Client: The target is a ProQ/FINO family protein from an unclassified Ensifer.

Target sequence: MRDRPSPTRAFKGSSGQVLAREKDVSRGAAINELLTRRIAVLPANVGDPIQPFALGLWKEIRCLLKPELSVSTLRKATGCYVYSRGYQLAMAQPGSVRYDINGLPVETVSDNDRLSAQIIHARLRTGSTRKTP

Starting minibinder: MSKKFEALWDAMGNLDYSGAKKAIKKMSKEEFEEFIKDNKGDPEFVKAAKILKRILEEEEEDEQ

Structure prediction before any mutation:
């Protein structure tokens, strides 16, 4: 019996890219709706790569916030996206890279941040915040 | 909101997990619970903060 391997999960020897699903695109759109212009680092379509944010990108995004909207609203939309399962999985990949606001690579994700993302991703998949047996 | 809350907010918003764990480590149990209450309108963010706290606690247990 010869099987066709299912599309490999990004956590097991995949290409290292995590692709946006409908919810990831929707979360990115919710951020873009708050901004005076769209930013390229967010996935626009299903199948676009999820691109981890550069450190400090939050401040650049905040500068684009529509003047009538509160920073708290933007932080909630951003938090919903960056703490999503897809985003954490993208952070968790071996050799994962952070991207600037234009979608250009700027640095690798640190080992500590990648390991934390692996744990967060696993716990988000199970729905558990606790992992003390 | 205290400066501890701002530090955790900023670290989590930048996906600076090392910084977020450091910020959580400086909080009392009561301060962390207050942080959670202040952010209850963002359930995914709250869940992530709780996971980070749990990870920090597990790391400290493993070091002993």
């Amino acid at each position: 019996m010869r099987d066709r391997p299912s599309p490999t999960r990004a956590f097991k020897g995949s290409s290292g890219q995590v692709l946006a699903r409908e919810k990831d695109v929707s979360r990115g759109a919710a951020i873009n709706e708050l901004l005076t212009r769209r930013i390229a680092v967010l996935p626009a379509n299903v199948g676009d790569p999820i691109q981890p944010f550069a450190l400090g990108l939050w401040k650049e995004i905040r500068c684009l916030l529509k003047p009538e909207l509160s920073v708290s609203t933007l932080r909630k939309a951003t938090g919903c996206y960056v703490y999503s399962r897809g985003y954490q999985l993208a952070m968790a990949q071996p050799g994962s890279v952070r991207y600037d606001i234009n979608g250009l690579p700027v640095e690798t994700v640190s080992d500590n941040d990648r390991l934390s993302a692996q744990i967060i991703h696993a716990r988000l998949r199970t729905g558990s915040t606790r992992k003390t047996p | 909101m205290s400066k501890k809350f701002e530090a955790l907010w900023d670290a989590m918003g930048n996906l600076d997990y090392s910084g977020a764990k450091k910020a959580i480590k400086k909080m009392s149990k009561e301060e962390f619970e207050e942080f959670i209450k202040d952010n209850k309108g963002d359930p995914e963010f709250v869940k992530a903060a709780k996971i980070l706290k749990r990870i920090l606690e597990e790391e400290e247990e493993d070091e002993q």

Consultant: All structures and binding effects here are computed, not measured.

Client: Is the binder variant Tyr17Asn/Glu58Trp predicted to bind more tightly than the start, where neither helical residue has reliable contacts?

Consultant: No, less tightly, by prediction. Neither design docks convincingly, so contacts cannot explain why. The start remains the working design.

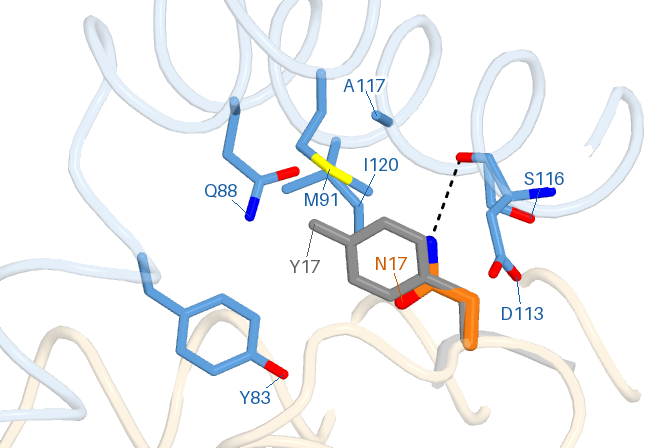
Binder Tyr17Asn near target Tyr83 and Ile120, with the old side chain gray, the new orange and target residues blue. The close-ups each come from a single predicted structure, whose polar contacts are dashed; some don't hold up in repeat predictions, and the text doesn't count them.

Client: Say what Asn14Asp/Glu44Asn does. These residues, in the first and last helices, also lack dependable contacts.

Consultant: It tightens the predicted interaction greatly, and both replacements stay. Asp14 hydrogen-bonds to the backbone of target Gly56, Leu57 and Trp58, and Asn44 to that of Tyr83. A carboxylate suits exposed backbone NH groups at a helix's start, though either replacement could be responsible.

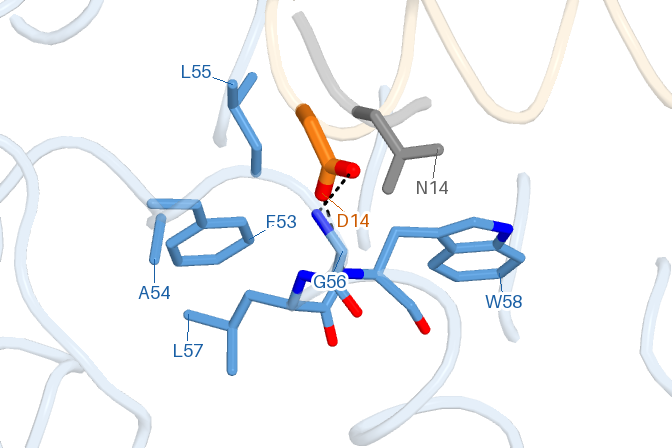
Asn14Asp beside target Gly56, Leu57 and Trp58.

Client: True or false: Gly13Leu/Leu15Ala would cost predicted binding. Helical Gly13 grazes target Trp58 and Val82, while loop residue Leu15 lies against Val82, Tyr83, Tyr87 and Met91.

Consultant: False; predicted binding rises sharply, and both are kept. Leu13 meets target Trp58, Arg75 and Thr78, plausibly filling space glycine left empty. Ala15 retains Met91 and a backbone bond to Arg98, and binder Tyr17 now reaches Met91.

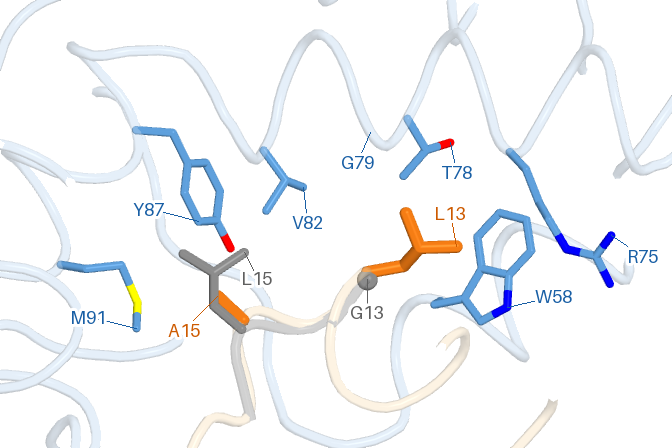
Gly13Leu/Leu15Ala with target Trp58, Arg75, Thr78 and Met91.

Client: Is Ala15Gly/Tyr17Asn expected to bind more tightly than this working design? Ala15 touches target Met91, and Tyr17 nestles among Tyr83, Met91, Ala117 and Ile120, hydrogen-bonding to Gln88.

Consultant: No, it is modelled as weaker. Both positions lose Met91, and Asn17 reaches only target Asp113 and Ser116. A small polar residue probably underfills this largely hydrophobic pocket.

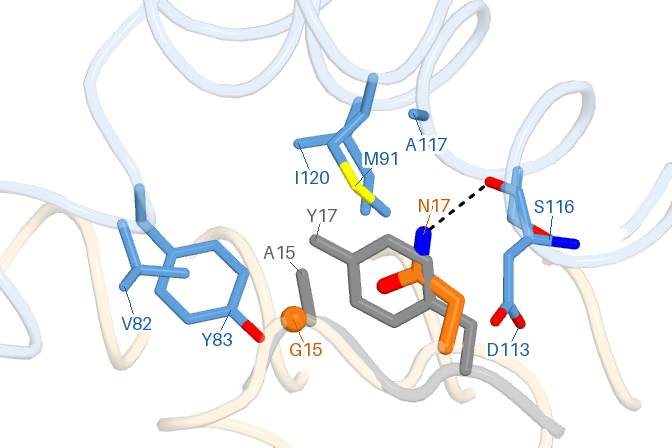
Ala15Gly/Tyr17Asn with target Tyr83, Met91 and Ile120.

Client: What does Met12Phe/Glu59Lys do? Met12 rests on target Tyr83, and binder Glu59 brushes target Asn112.

Consultant: It loosens the computed interaction greatly. Phe12 keeps the Tyr83 contacts, Lys59 finds no lasting partner, and binder Ile55 leaves target Ser116. These small shifts hardly explain the loss.

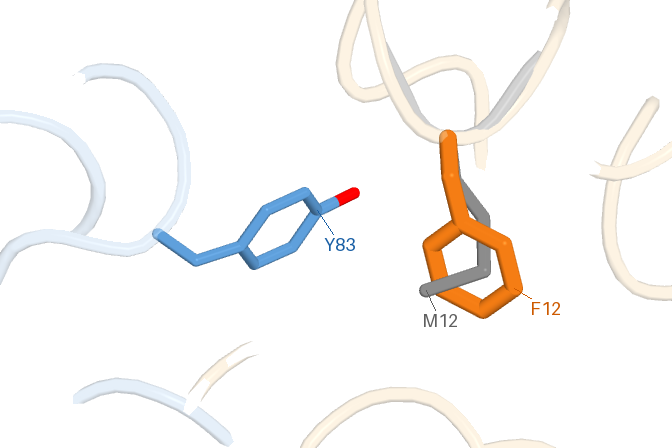
Met12Phe beside target Tyr83.

Client: True or false: Asn44Ile/Lys47Gln would cost modelled binding. Asn44 bonds to the backbone of target Tyr83, and Lys47 to that of Arg123.

Consultant: False; predicted binding holds, but without a gain neither is adopted. Both new residues touch target Leu124, and Gln47 bonds to Arg125's backbone, perhaps offsetting the lost bonds.

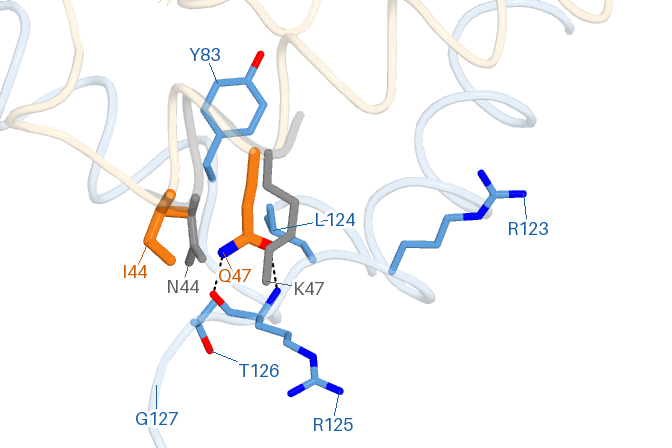
Asn44Ile/Lys47Gln with target Tyr83, Arg123, Leu124 and Arg125.

Client: Is Asp14Ile/Ile55Leu predicted to be a tighter binder? Asp14 holds the target backbone from Gly56 to Trp58, and Ile55 touches target Ser116 and Ile119.

Consultant: No, it is expected to bind about as tightly, so the working design stands. Binder Leu55 keeps both partners. Ile14 lies against target Phe53, Leu55, Leu57 and Trp58, so hydrophobic packing may substitute for aspartate's hydrogen bonds.

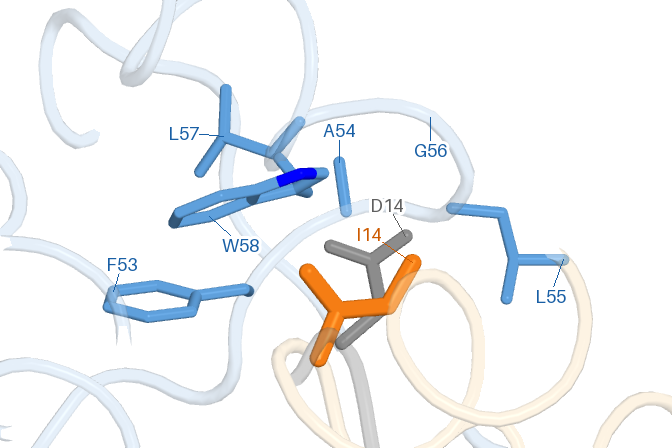
Asp14Ile with target Phe53, Leu55, Leu57 and Trp58.

Client: Say what Asp14Arg/Phe45Trp does. Asp14 has those same backbone bonds, and Phe45 leans on target Tyr83.

Consultant: Predicted binding loosens greatly. Arg14 bonds to target Leu55's backbone, with neither aspartate's bond network nor isoleucine's broad packing. Trp45 adds contact with target Gly79 and might crowd it. Either could be at fault.

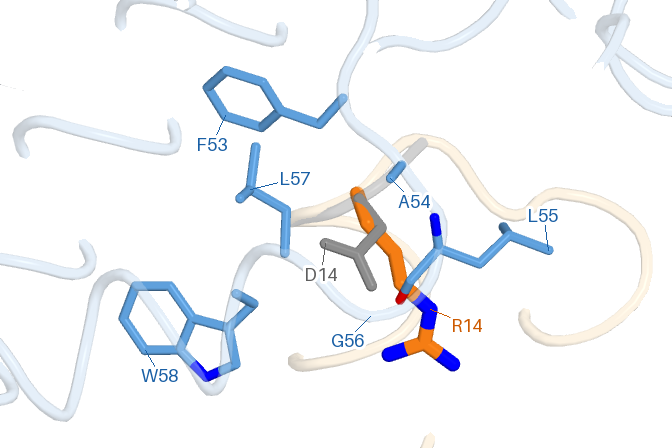
Asp14Arg near target Leu55, Gly56 and Trp58.

Client: True or false: Asp10Asn/Tyr17Phe would cost computed binding. Asp10 bonds to target Trp58 and pairs with Lys59, while Tyr17 bonds to Gln88 from its pocket.

Consultant: False; modelled binding is retained, and the working design stays. Asn10 keeps Trp58 and Phe17 keeps the pocket contacts. The lost salt bridge and hydroxyl bond appear dispensable.

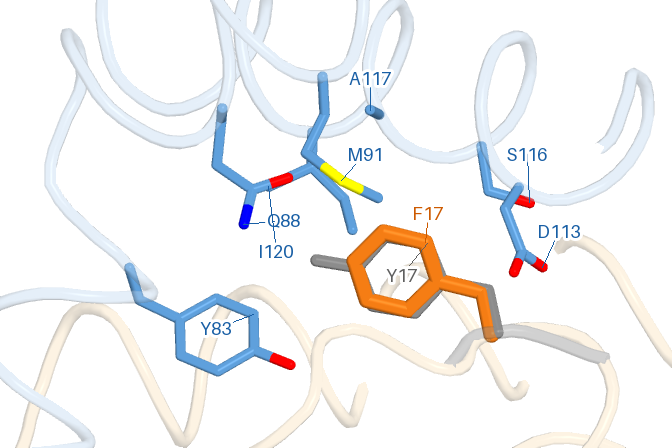
Tyr17Phe among target Tyr83, Gln88, Met91 and Ile120.

Client: Is Lys47Trp/Glu59Leu expected to bind more tightly? Lys47 contacts target Arg123, and Glu59 skims Asn112.

Consultant: No, far less tightly, by prediction. Trp47 moves to target Tyr83, binder Asn44 loses its bond there, and Leu59 has no stable partner. The bulky ring may displace the last helix, though both variants replacing Glu59 fare badly.

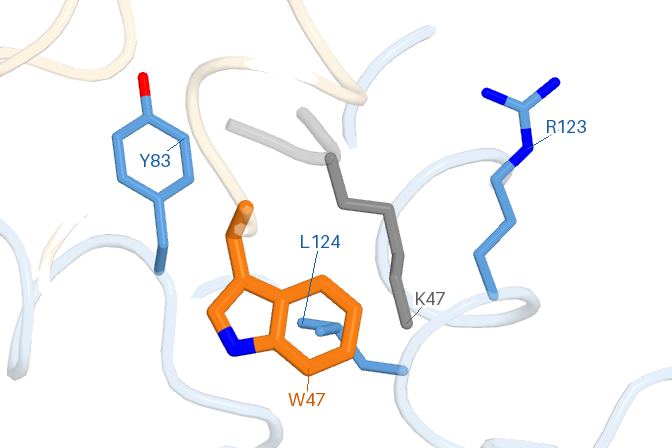
Lys47Trp with target Tyr83, Arg123 and Leu124.

Client: What does Gly41Ser/Ile51Val do? Gly41 sits in a loop without steady target contact, and Ile51 meets target Ile119, Ile120 and Arg123.

Consultant: It tightens the computed interaction, and both join the working design. Ser41 grazes target Lys76, Val51 keeps all three partners, and binder Glu6 gains a salt bridge to Arg75. The smaller valine may seat the helix better, but its effect is not isolated.

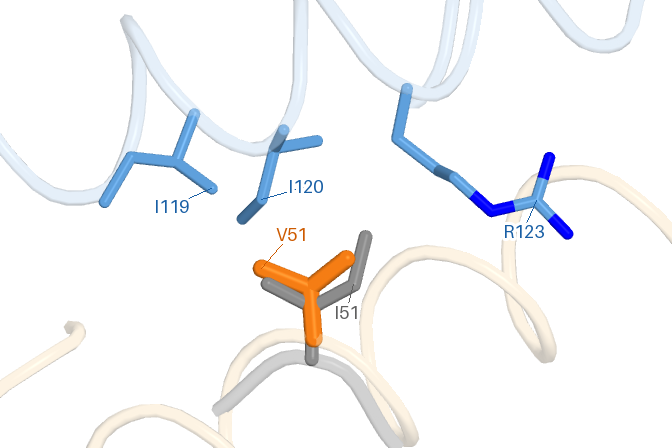
Ile51Val with target Ile119, Ile120 and Arg123.

Client: True or false: Glu6Lys/Ala48Leu is expected to cost binding. Glu6 pairs with target Arg62 and Arg75, and Ala48 sits against Tyr83 and Ile120.

Consultant: True, much predicted binding is lost. Lys6 forfeits both salt bridges, and the arginines probably repel it. Leu48 keeps alanine's partners but may wedge the surfaces apart, since binder Tyr17 and Asn44 lose their bonds to Tyr83.

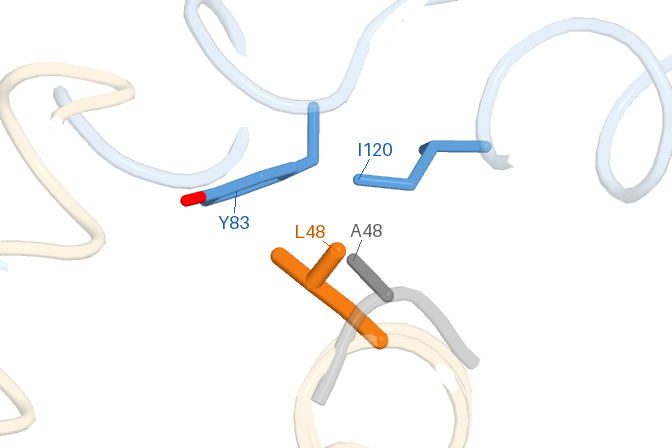
Ala48Leu beside target Tyr83 and Ile120.

Client: Is Met1Ser/Trp9Met modelled to bind more tightly? Both original residues touch target Arg75.

Consultant: No, about equally in the prediction, so neither is kept. Met9 still touches Arg75, while Ser1 and binder Glu6 let go of it. Neither the ring nor that salt bridge seems essential.

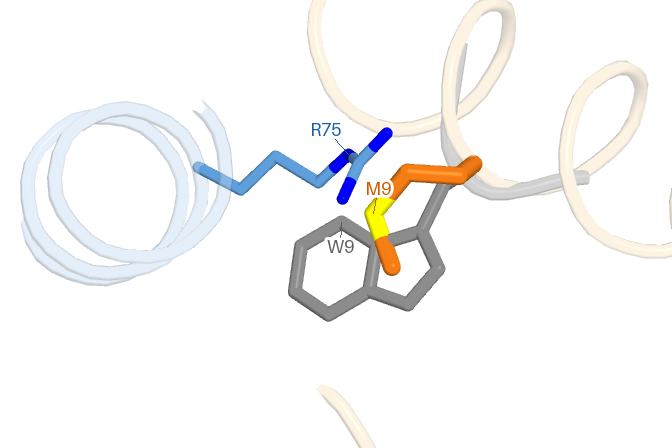
Trp9Met beside target Arg75.

Client: Say what Tyr17Phe/Phe45Gly does. Tyr17 hydrogen-bonds to target Tyr83 and Gln88, and Phe45 rests on Tyr83.

Consultant: It loosens the modelled interaction. Phe17 stays in the pocket without those bonds, while Gly45 scarcely reaches Tyr83. Since Phe17 was tolerated earlier, glycine is the likelier cause, removing packing and perhaps destabilizing the helix.

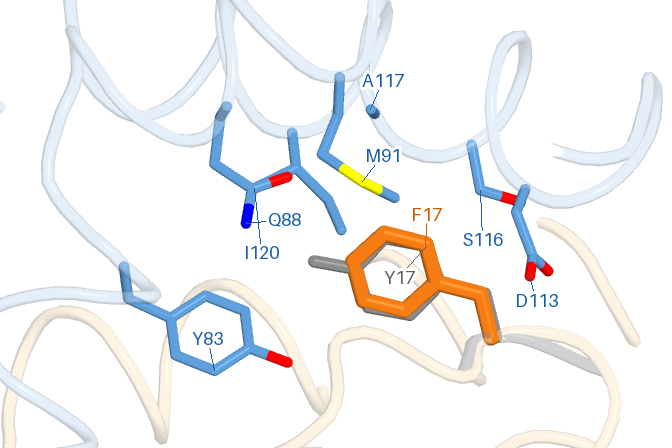
Tyr17Phe with target Tyr83, Gln88 and Ile120.

Client: True or false: Ala15Gly/Asp16Asn would cost computed binding. In the binder loop, Ala15 touches target Met91, and Asp16 touches target Leu55 near the like-charged Asp113.

Consultant: False; binding is predicted to hold, leaving the working design unchanged. Gly15 loses Met91 but keeps its backbone bond to Arg98, and Asn16 removes the charge clash. These effects may cancel, or Asn17 may have driven the earlier Ala15Gly/Tyr17Asn loss.

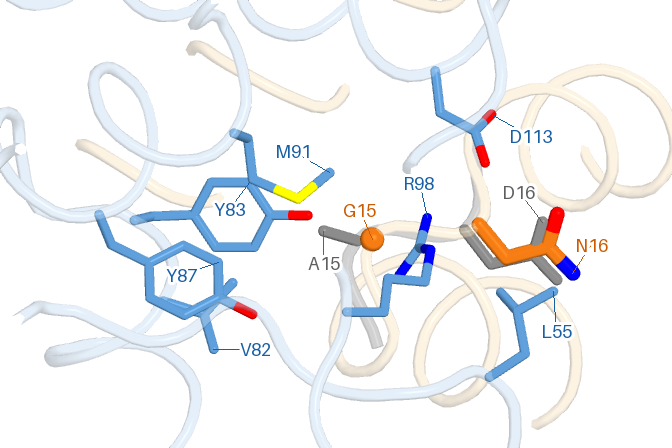
Ala15Gly/Asp16Asn with target Leu55, Met91, Arg98 and Asp113.

Client: Is Trp9Met/Tyr17Leu predicted to bind more tightly? Trp9 lies on target Arg75, and Tyr17 fills the pocket between Tyr83 and Ile120.

Consultant: No, just as tightly, by prediction. Met9 keeps Arg75. Leu17 loses Tyr83 and Gln88 but contacts target Met91, Ala117 and Ile120, suggesting that hydrophobic bulk matters more here than aromaticity.

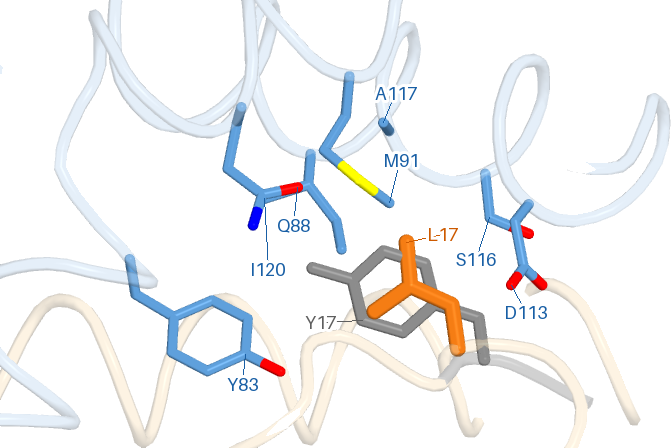
Tyr17Leu among target Tyr83, Met91, Ala117 and Ile120.

Client: Which design is best overall?

Consultant: The one carrying Gly13Leu/Asn14Asp/Leu15Ala/Gly41Ser/Glu44Asn/Ile51Val. It has a confidently modelled interface and far better predicted binding than the start.

Final sequence: MSKKFEALWDAMLDADYSGAKKAIKKMSKEEFEEFIKDNKSDPNFVKAAKVLKRILEEEEEDEQ

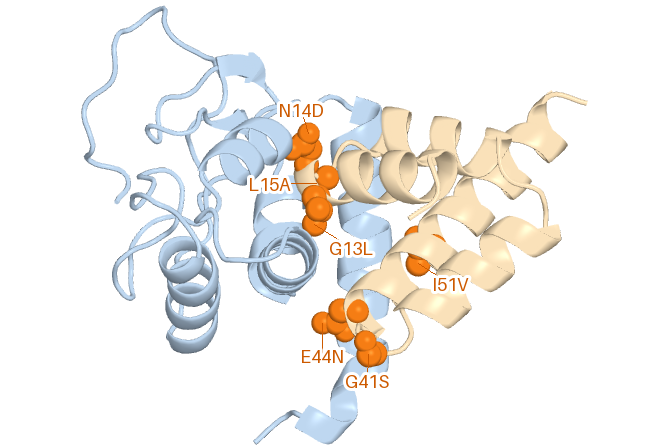
The final complex, with the target pale blue, the binder pale orange and side chains that differ from the start as orange spheres.

Client: What does this target want from a binder?

Consultant: The predictions favor leucine at binder position 13 against target Trp58 and Thr78, aspartate or isoleucine at 14 near target Leu55 through Trp58, and a small residue at 15, its backbone bonded to Arg98. Binder position 17 suits tyrosine, phenylalanine or leucine, facing target Ala117 and Ile120. Along the last helix, they favor asparagine or isoleucine at 44, phenylalanine at 45, alanine at 48 and valine at 51, covering target Tyr83 and Ile119 through Leu124.

In the binder, they argue against positive charge at 6 or 14, asparagine at 17, glycine or tryptophan at 45, added bulk at 12, 47 or 48, and replacing Glu59. Every replacement came paired with another, so these preferences remain inferences.